Q: The target is bacterial MsrB, a peptide methionine sulfoxide reductase that repairs oxidized methionine. Its sequence is: MSASHDEAAQGTYGVEKTDEEWRRELSPEQYSVLREAGTERPWTGELLDEGRAGLYTCAACGAELFKSGTKFDSGCGWPSFYESIRPEAVQLLEDDSLGMVRTEVRCANCGSHLGHVFPDGFGTPTGDRYCMNSISLNFAPEA

The starting design is an 85-residue minibinder: QQKKGLSREELFRDLERVEREQVAKMEELIKKDPNFSEDDATFLFGEAVQAEYGEIMKTKSGKELAKEILERVLEKVRALKRKYQ

Predicted structure:
């Protein structure tokens, strides 16, 4: 299936569901990105211009992933963050397709594809740009 | 260096240049790897546009033009994949 079936122990995620269960719970567009590692079309995502204080969670499983305070406008077509809410909230995997090395970012709780992280977040505290598909995230505004 | 202050016509011509450059690059990648995907093309185009036109892409009109050109890129990628598959 995907690289996520590598030698990592089965059952490493806190939420595991069959493909059938995911297809019932997620919209077709969500499934394509979260479970099949698709990429949302740039400049279309609902959260691209979201500026309120709050919390970004995994759209598949609800795990906390990013805080609004780490979101920045990178000028790219996808929501960008310079840091996950905690290091263990995301899983980072090497993606070396077609002579290009990218680092895939997955939700550590359910293994869903979120996007990629790049070391070109110039001017941010970490120097990182977590380039996340808007459809992979839900936003919970701060009360 | 970020471009700014372009008319709609100027931006359209510039994005067509980016399209040509990126499709040429994608053609070479498709020849080397039959697994090159539309998502890879989407990423490459988006990053190329951001690198030079990121400030303009913060505007509604910039986004709309870039989305239009991306659809053309993806149609060409599909044709290239059929040619080399």
């Amino acid at each position: 299936m995907s690289a996520s079936h590598d030698e990592a122990a089965q059952g490493t995620y806190g939420v595991e569901k069959t493909d059938e269960e995911w297809r019932r719970e997620l919209s077709p567009e969500q499934y394509s990105v979260l479970r099949e590692a698709g990429t949302e079309r740039p400049w279309t995502g609902e959260l691209l211009d979201e500026g309120r204080a709050g919390l970004y969670t995994c759209a598949a499983c609800g795990a906390e992933l990013f805080k609004s305070g780490t979101k920045f406008d990178s000028g790219c077509g996808w929501p960008s963050f310079y840091e996950s809410i905690r290091p263990e909230a995301v899983q980072l995997l090497e993606d070396d397709s077609l002579g290009m090395v990218r680092t895939e970012v997955r939700c550590a709780n359910c293994g869903s594809h979120l996007g990629h992280v790049f070391p070109d977040g110039f001017g941010t505290p970490t120097g990182d740009r977590y380039c996340m598909n808007s459809i992979s995230l839900n936003f919970a505004p701060e009360a | 260096q970020q471009k700014k202050g372009l008319s709609r016509e100027e931006l359209f011509r510039d994005l067509e240049r980016v399209e040509r450059e990126q499709v040429a690059k994608m053609e070479e990648l498709i020849k080397k790897d039959p697994n090159f995907s539309e998502d890879d093309a989407t990423f490459l185009f988006g990053e190329a546009v951001q690198a030079e036109y990121g400030e303009i892409m913060k505007t509604k009109s910039g986004k709309e033009l870039a989305k239009e050109i991306l659809e053309r890129v993806l149609e060409k990628v599909r044709a290239l994949k059929r040619k080399y598959q």

Where does it sit?

A: Its second and third helices lie against a site made mostly of loops, including target R41 to T44, D73 to C76, and L98, with F118 and R129 on strands. Every structure and outcome here is a prediction from a modelled interface, not a measurement.

Q: Each round is compared with the parent, the best design so far. In binder helix 3, A66 rests on target W43 and E71 forms a salt bridge with target R41. What would you expect A66G with E71D to do to binding?

A: Probably strengthen it, so this becomes the parent. G66 only grazes W43, while D71 keeps the bridge. Binder L74 and R78 lose contact with R41. Separating the two arginines may ease repulsion, but neither change can be credited alone.

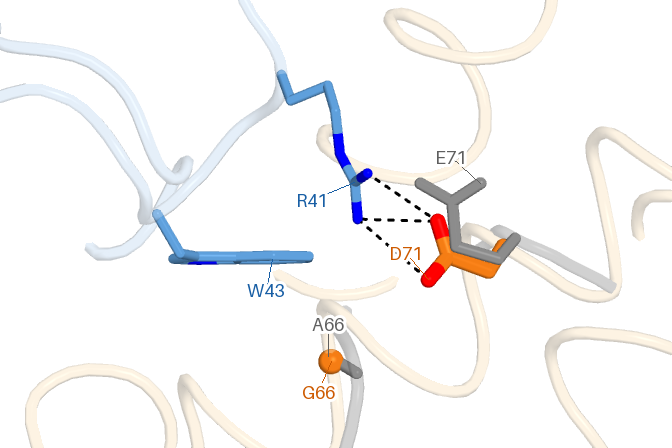
A66G and E71D near target R41 and W43, with old side chains gray, new ones orange and target residues blue. In every panel, a dashed line is a polar contact in that particular model; some don't hold up in repeat predictions, and the text doesn't count them.

Q: Binder F45, in helix 2, also lies against target W43. Does F45Y improve binding?

A: No, predicted binding is worse, and F45 stays. Tyrosine still meets W43, so the contacts don't explain the loss. Its hydroxyl may be costly to bury.

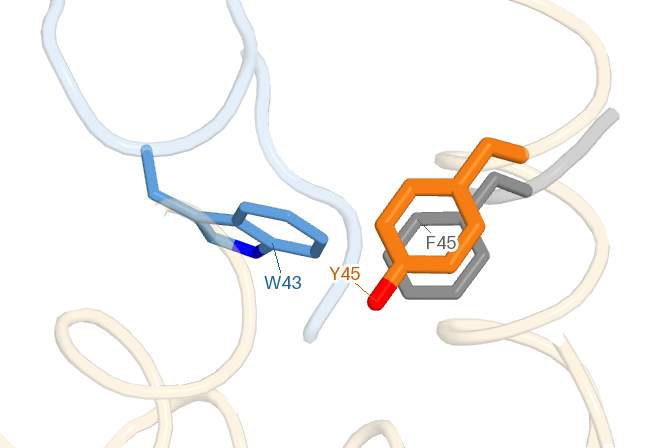
F45Y beside target W43.

Q: Binder K63, in helix 3, touches target W43 and L48 and pairs with target D49. How does K63Q alter the interaction?

A: The predicted interaction is about the same, so the parent stands. Glutamine keeps only W43, and binder K67 leaves target T44. The salt bridge apparently adds little, as is common near solvent.

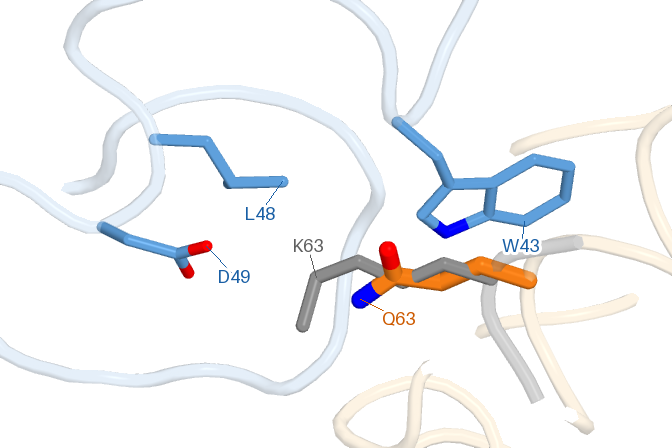
K63Q with target W43, L48 and D49.

Q: Binder M57, in helix 2, is another neighbor of target W43. Would M57Y make the binder better?

A: Probably not; it looks worse, and M57 stays. Tyrosine still reaches W43, but binder K63 loses target L48. A rigid ring may fit less easily than flexible methionine.

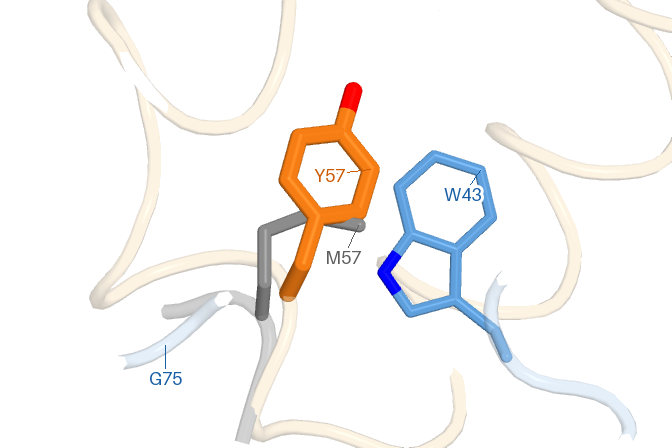
M57Y near target W43 and G75.

Q: Binder E47, in helix 2, bridges to target R129 but sits near the like charge of target D120. Binder K63 meets target W43, L48 and D49. What should E47A with K63W do to binding?

A: Probably weaken it, so neither is kept. A47 has no lasting contact. W63 touches the same residues as lysine without the salt bridge, while binder K60 pairs with D49 instead. Losing the R129 bridge is a plausible cost, though the bulky tryptophan could also contribute.

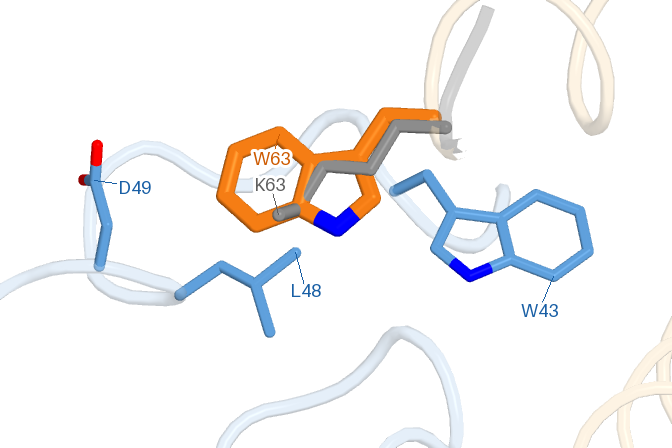
K63W with target W43, L48 and D49.

Q: Binder Q50, in helix 2, hydrogen-bonds to the backbone of target S74 and lies along target G75 and C76. Does Q50R improve binding?

A: No, the prediction is roughly neutral, and the parent stands. Arginine keeps G75 and C76 and trades the hydrogen bond for a salt bridge to target D120, but it also presses against positive target R129. Binder V49 and K67 lose target W43 and T44, respectively. Gains and costs may cancel.

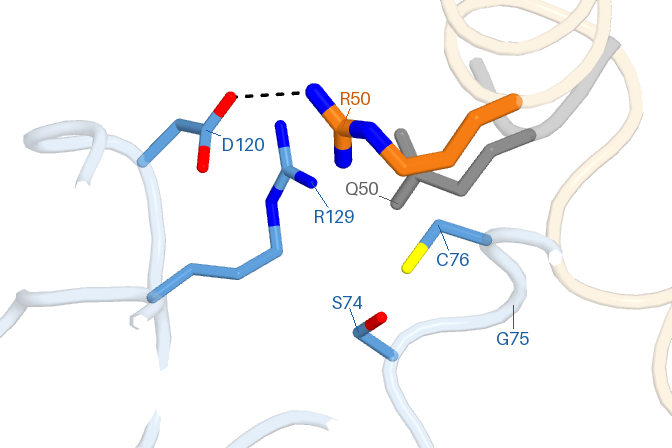
Q50R among target S74, G75, C76, D120 and R129.

Q: With binder Q50 on that same loop and binder G66 grazing target W43, how do Q50T and G66L together alter the interaction?

A: They leave the modelled interaction essentially unaltered, and neither is kept. T50 retains only target C76, while L66 reaches target P42 and W43. Binder L70 gains target R41, but binder T42, F45 and K58 lose contacts, and binder E55 approaches the like-charged target D73. New packing may offset the losses.

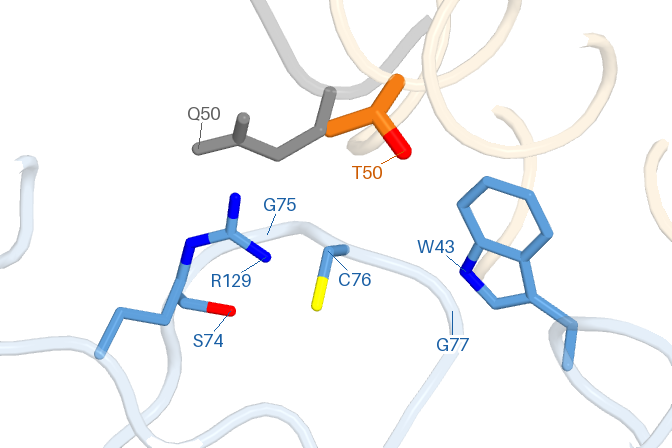
Q50T with target W43, S74 to G77, and R129.

Q: Binder K67, in helix 3, leans on target W43 and T44. Would K67I make the binder better?

A: Probably, yes, and this becomes the parent. Isoleucine meets the same residues, and binder K58 gains a hydrogen bond to the backbone of target D73. A compact, branched hydrophobe likely suits this patch better than a flexible, charged chain.

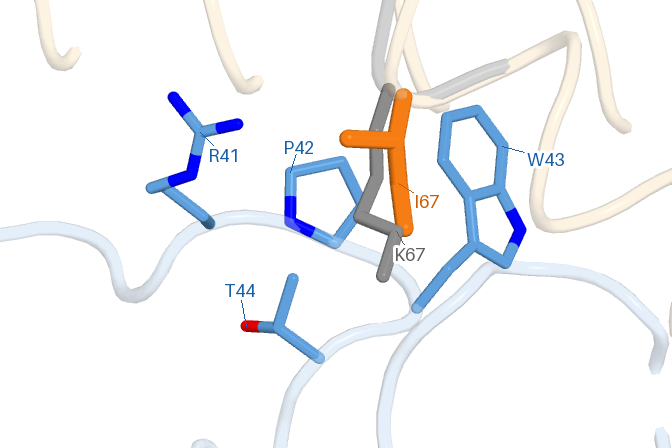
K67I against target R41, P42, W43 and T44.

Q: Binder M57 touches target W43, and binder I67 now touches target W43 and T44. What do you expect M57V with I67L to do to binding?

A: Probably weaken it, so the parent stands. Both positions keep their partners, but binder K58 loses its hydrogen bond and binder K63 loses target L48. Valine may be too short or leucine less well shaped; this round cannot separate them.

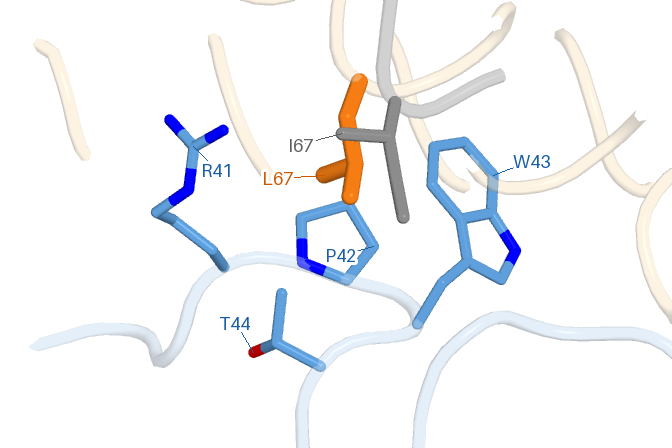
I67L against target R41, P42, W43 and T44.

Q: Binder T42, in helix 2, rests against target P42. Does T42S improve binding?

A: Yes, it is predicted to, and it joins the parent. Serine only brushes target R41, P42 and W78. However, binder E47 gains target W78 and binder L70 gains target R41, although binder K58's hydrogen bond goes. Removing a methyl group may let the neighbors settle closer.

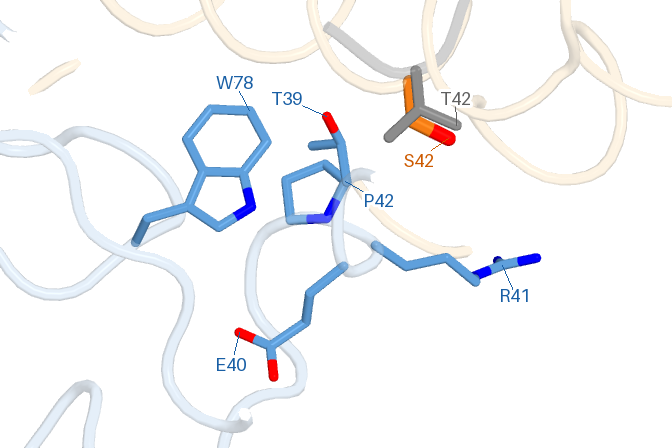
T42S near target T39 to P42 and W78.

Q: From that lightly touching serine, how does S42M alter the interaction?

A: The predicted interaction is diminished, and S42 stays. Methionine makes fuller contact with target R41 and P42, but the contacts just gained by binder E47 and L70 disappear. This fits the idea that bulk here holds the neighbors away.

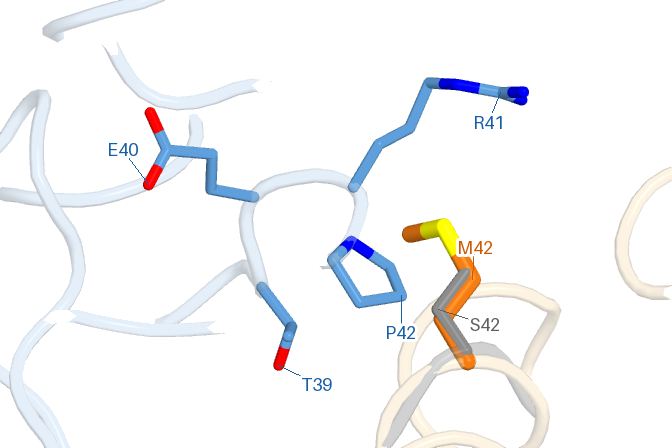
S42M near target T39, E40, R41 and P42.

Q: Binder E47 now touches target W78 and bridges to target R129, still close to target D120. Would E47V make the binder better?

A: Probably not; it looks worse, so E47 stays. Valine finds no stable partner, though binder K58 regains its hydrogen bond. Glutamate's reach and salt bridge seem to outweigh any repulsion from D120, consistent with the round containing E47A.

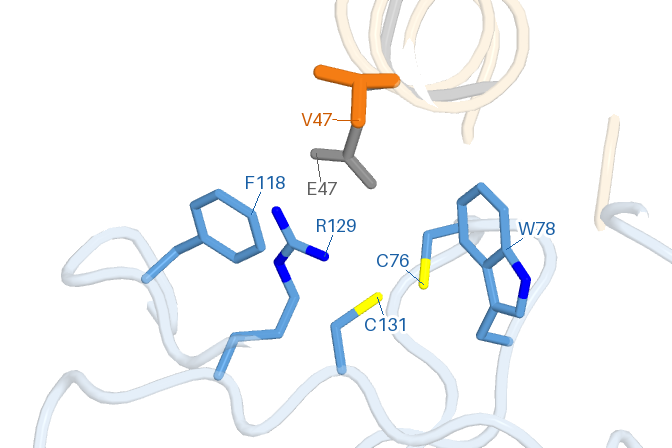
E47V with target C76, W78, F118, R129 and C131.

Q: Back at binder M57, against target W43, what would you expect M57K to do to binding?

A: Probably weaken it greatly, and M57 stays. Lysine abandons W43 to pair with target D73 and touch target G75. Binder K58 loses G75, and binder K63 loses target L48. The new salt bridge apparently cannot repay the lost nonpolar packing.

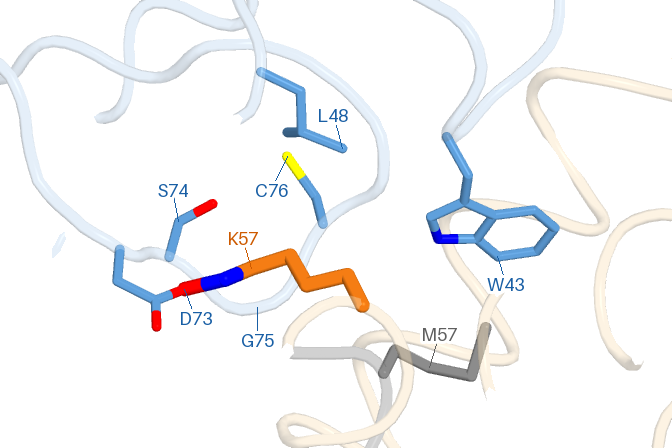
M57K with target W43, L48 and D73 to C76.

Q: In binder helix 2, L44 contacts target L98, and Q50 still holds target S74, G75 and C76. Does L44V with Q50L improve binding?

A: No, it is predicted to be roughly neutral, and neither is kept. V44 scarcely reaches L98, while L50 keeps G75 and C76 without the hydrogen bond. Binder L74 gains target R41, and binder E47 loses target W78. The hydrogen bond seems dispensable, though the changes could mask each other.

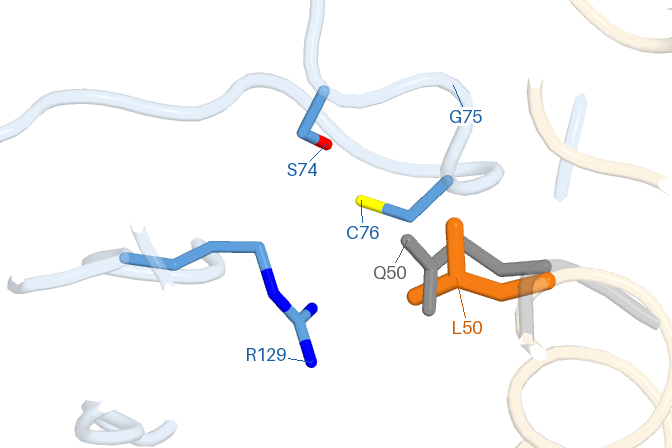
Q50L beside target S74, G75, C76 and R129.

Q: With binder L44 still on target L98, how does L44F alter the interaction?

A: The modelled interaction is diminished, so L44 stays. Phenylalanine reaches target L98 and M100, but binder F36 and F43 both lose L98, and binder E47 loses target W78. The ring probably crowds out its neighbors.

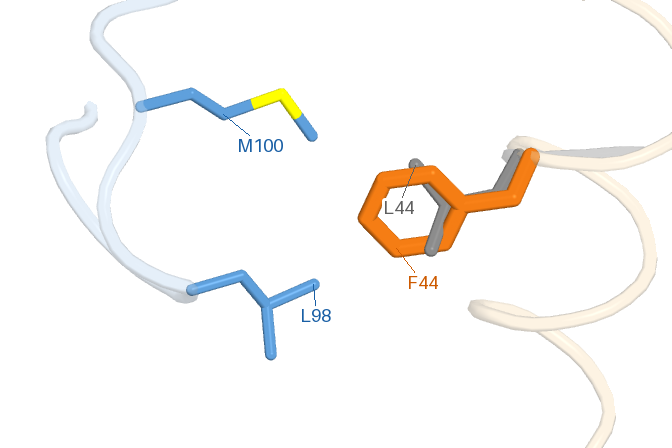
L44F beside target L98 and M100.

Q: Binder Q50 still hydrogen-bonds to target S74 and touches target G75 and C76. Would Q50Y make the binder better?

A: Probably, yes, and it is kept. Tyrosine gives up the hydrogen bond but lies across target S74, G75, C76 and R129, while binder L74 regains target R41. Its broad, neutral ring may cover the loop better than threonine or leucine, without arginine's repulsion from R129.

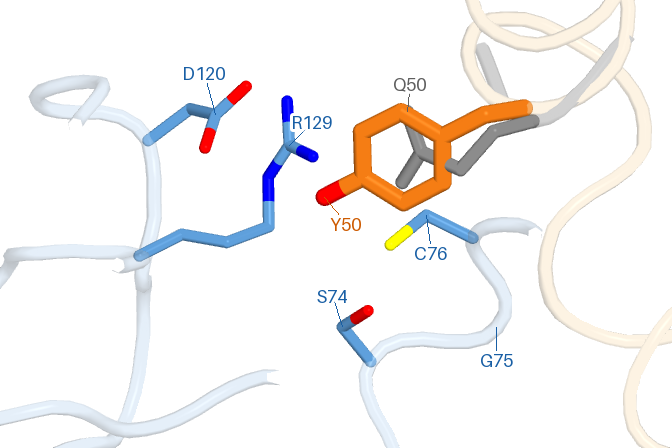
Q50Y among target S74, G75, C76, D120 and R129.

Q: Which design is best overall?

A: The one carrying T42S, Q50Y, A66G, K67I and E71D. It is predicted to bind far better than the start, with a confidently modelled interface: QQKKGLSREELFRDLERVEREQVAKMEELIKKDPNFSEDDASFLFGEAVYAEYGEIMKTKSGKELGIEILDRVLEKVRALKRKYQ

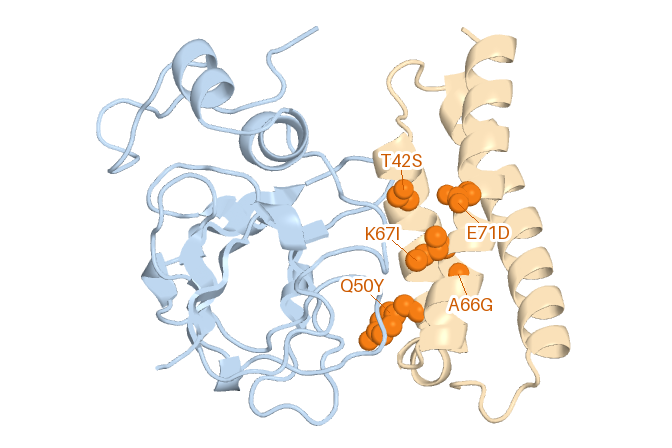
The final complex, with the target pale blue, the binder pale orange and side chains that differ from the start as orange spheres.

Q: What does this target want from a binder?

A: The predictions favor nonpolar packing around target W43, supplied by binder F45, V49, M57, I67, L70 and the stem of K63. Methionine is preferred at binder position 57, especially over lysine. They also favor acids facing the target's arginines, with binder E47 at R129 and binder D71 at R41, although D71's advantage is seen only together with G66. Binder Y50 covers the target's S74 to C76 loop, binder F36, F43 and L44 share target L98, and binder position 42 does best as a small serine.

They argue against removing the acid at binder position 47, adding a hydroxyl at 45, or adding bulk at 42 or 44, where a larger side chain gains contacts at its neighbors' expense.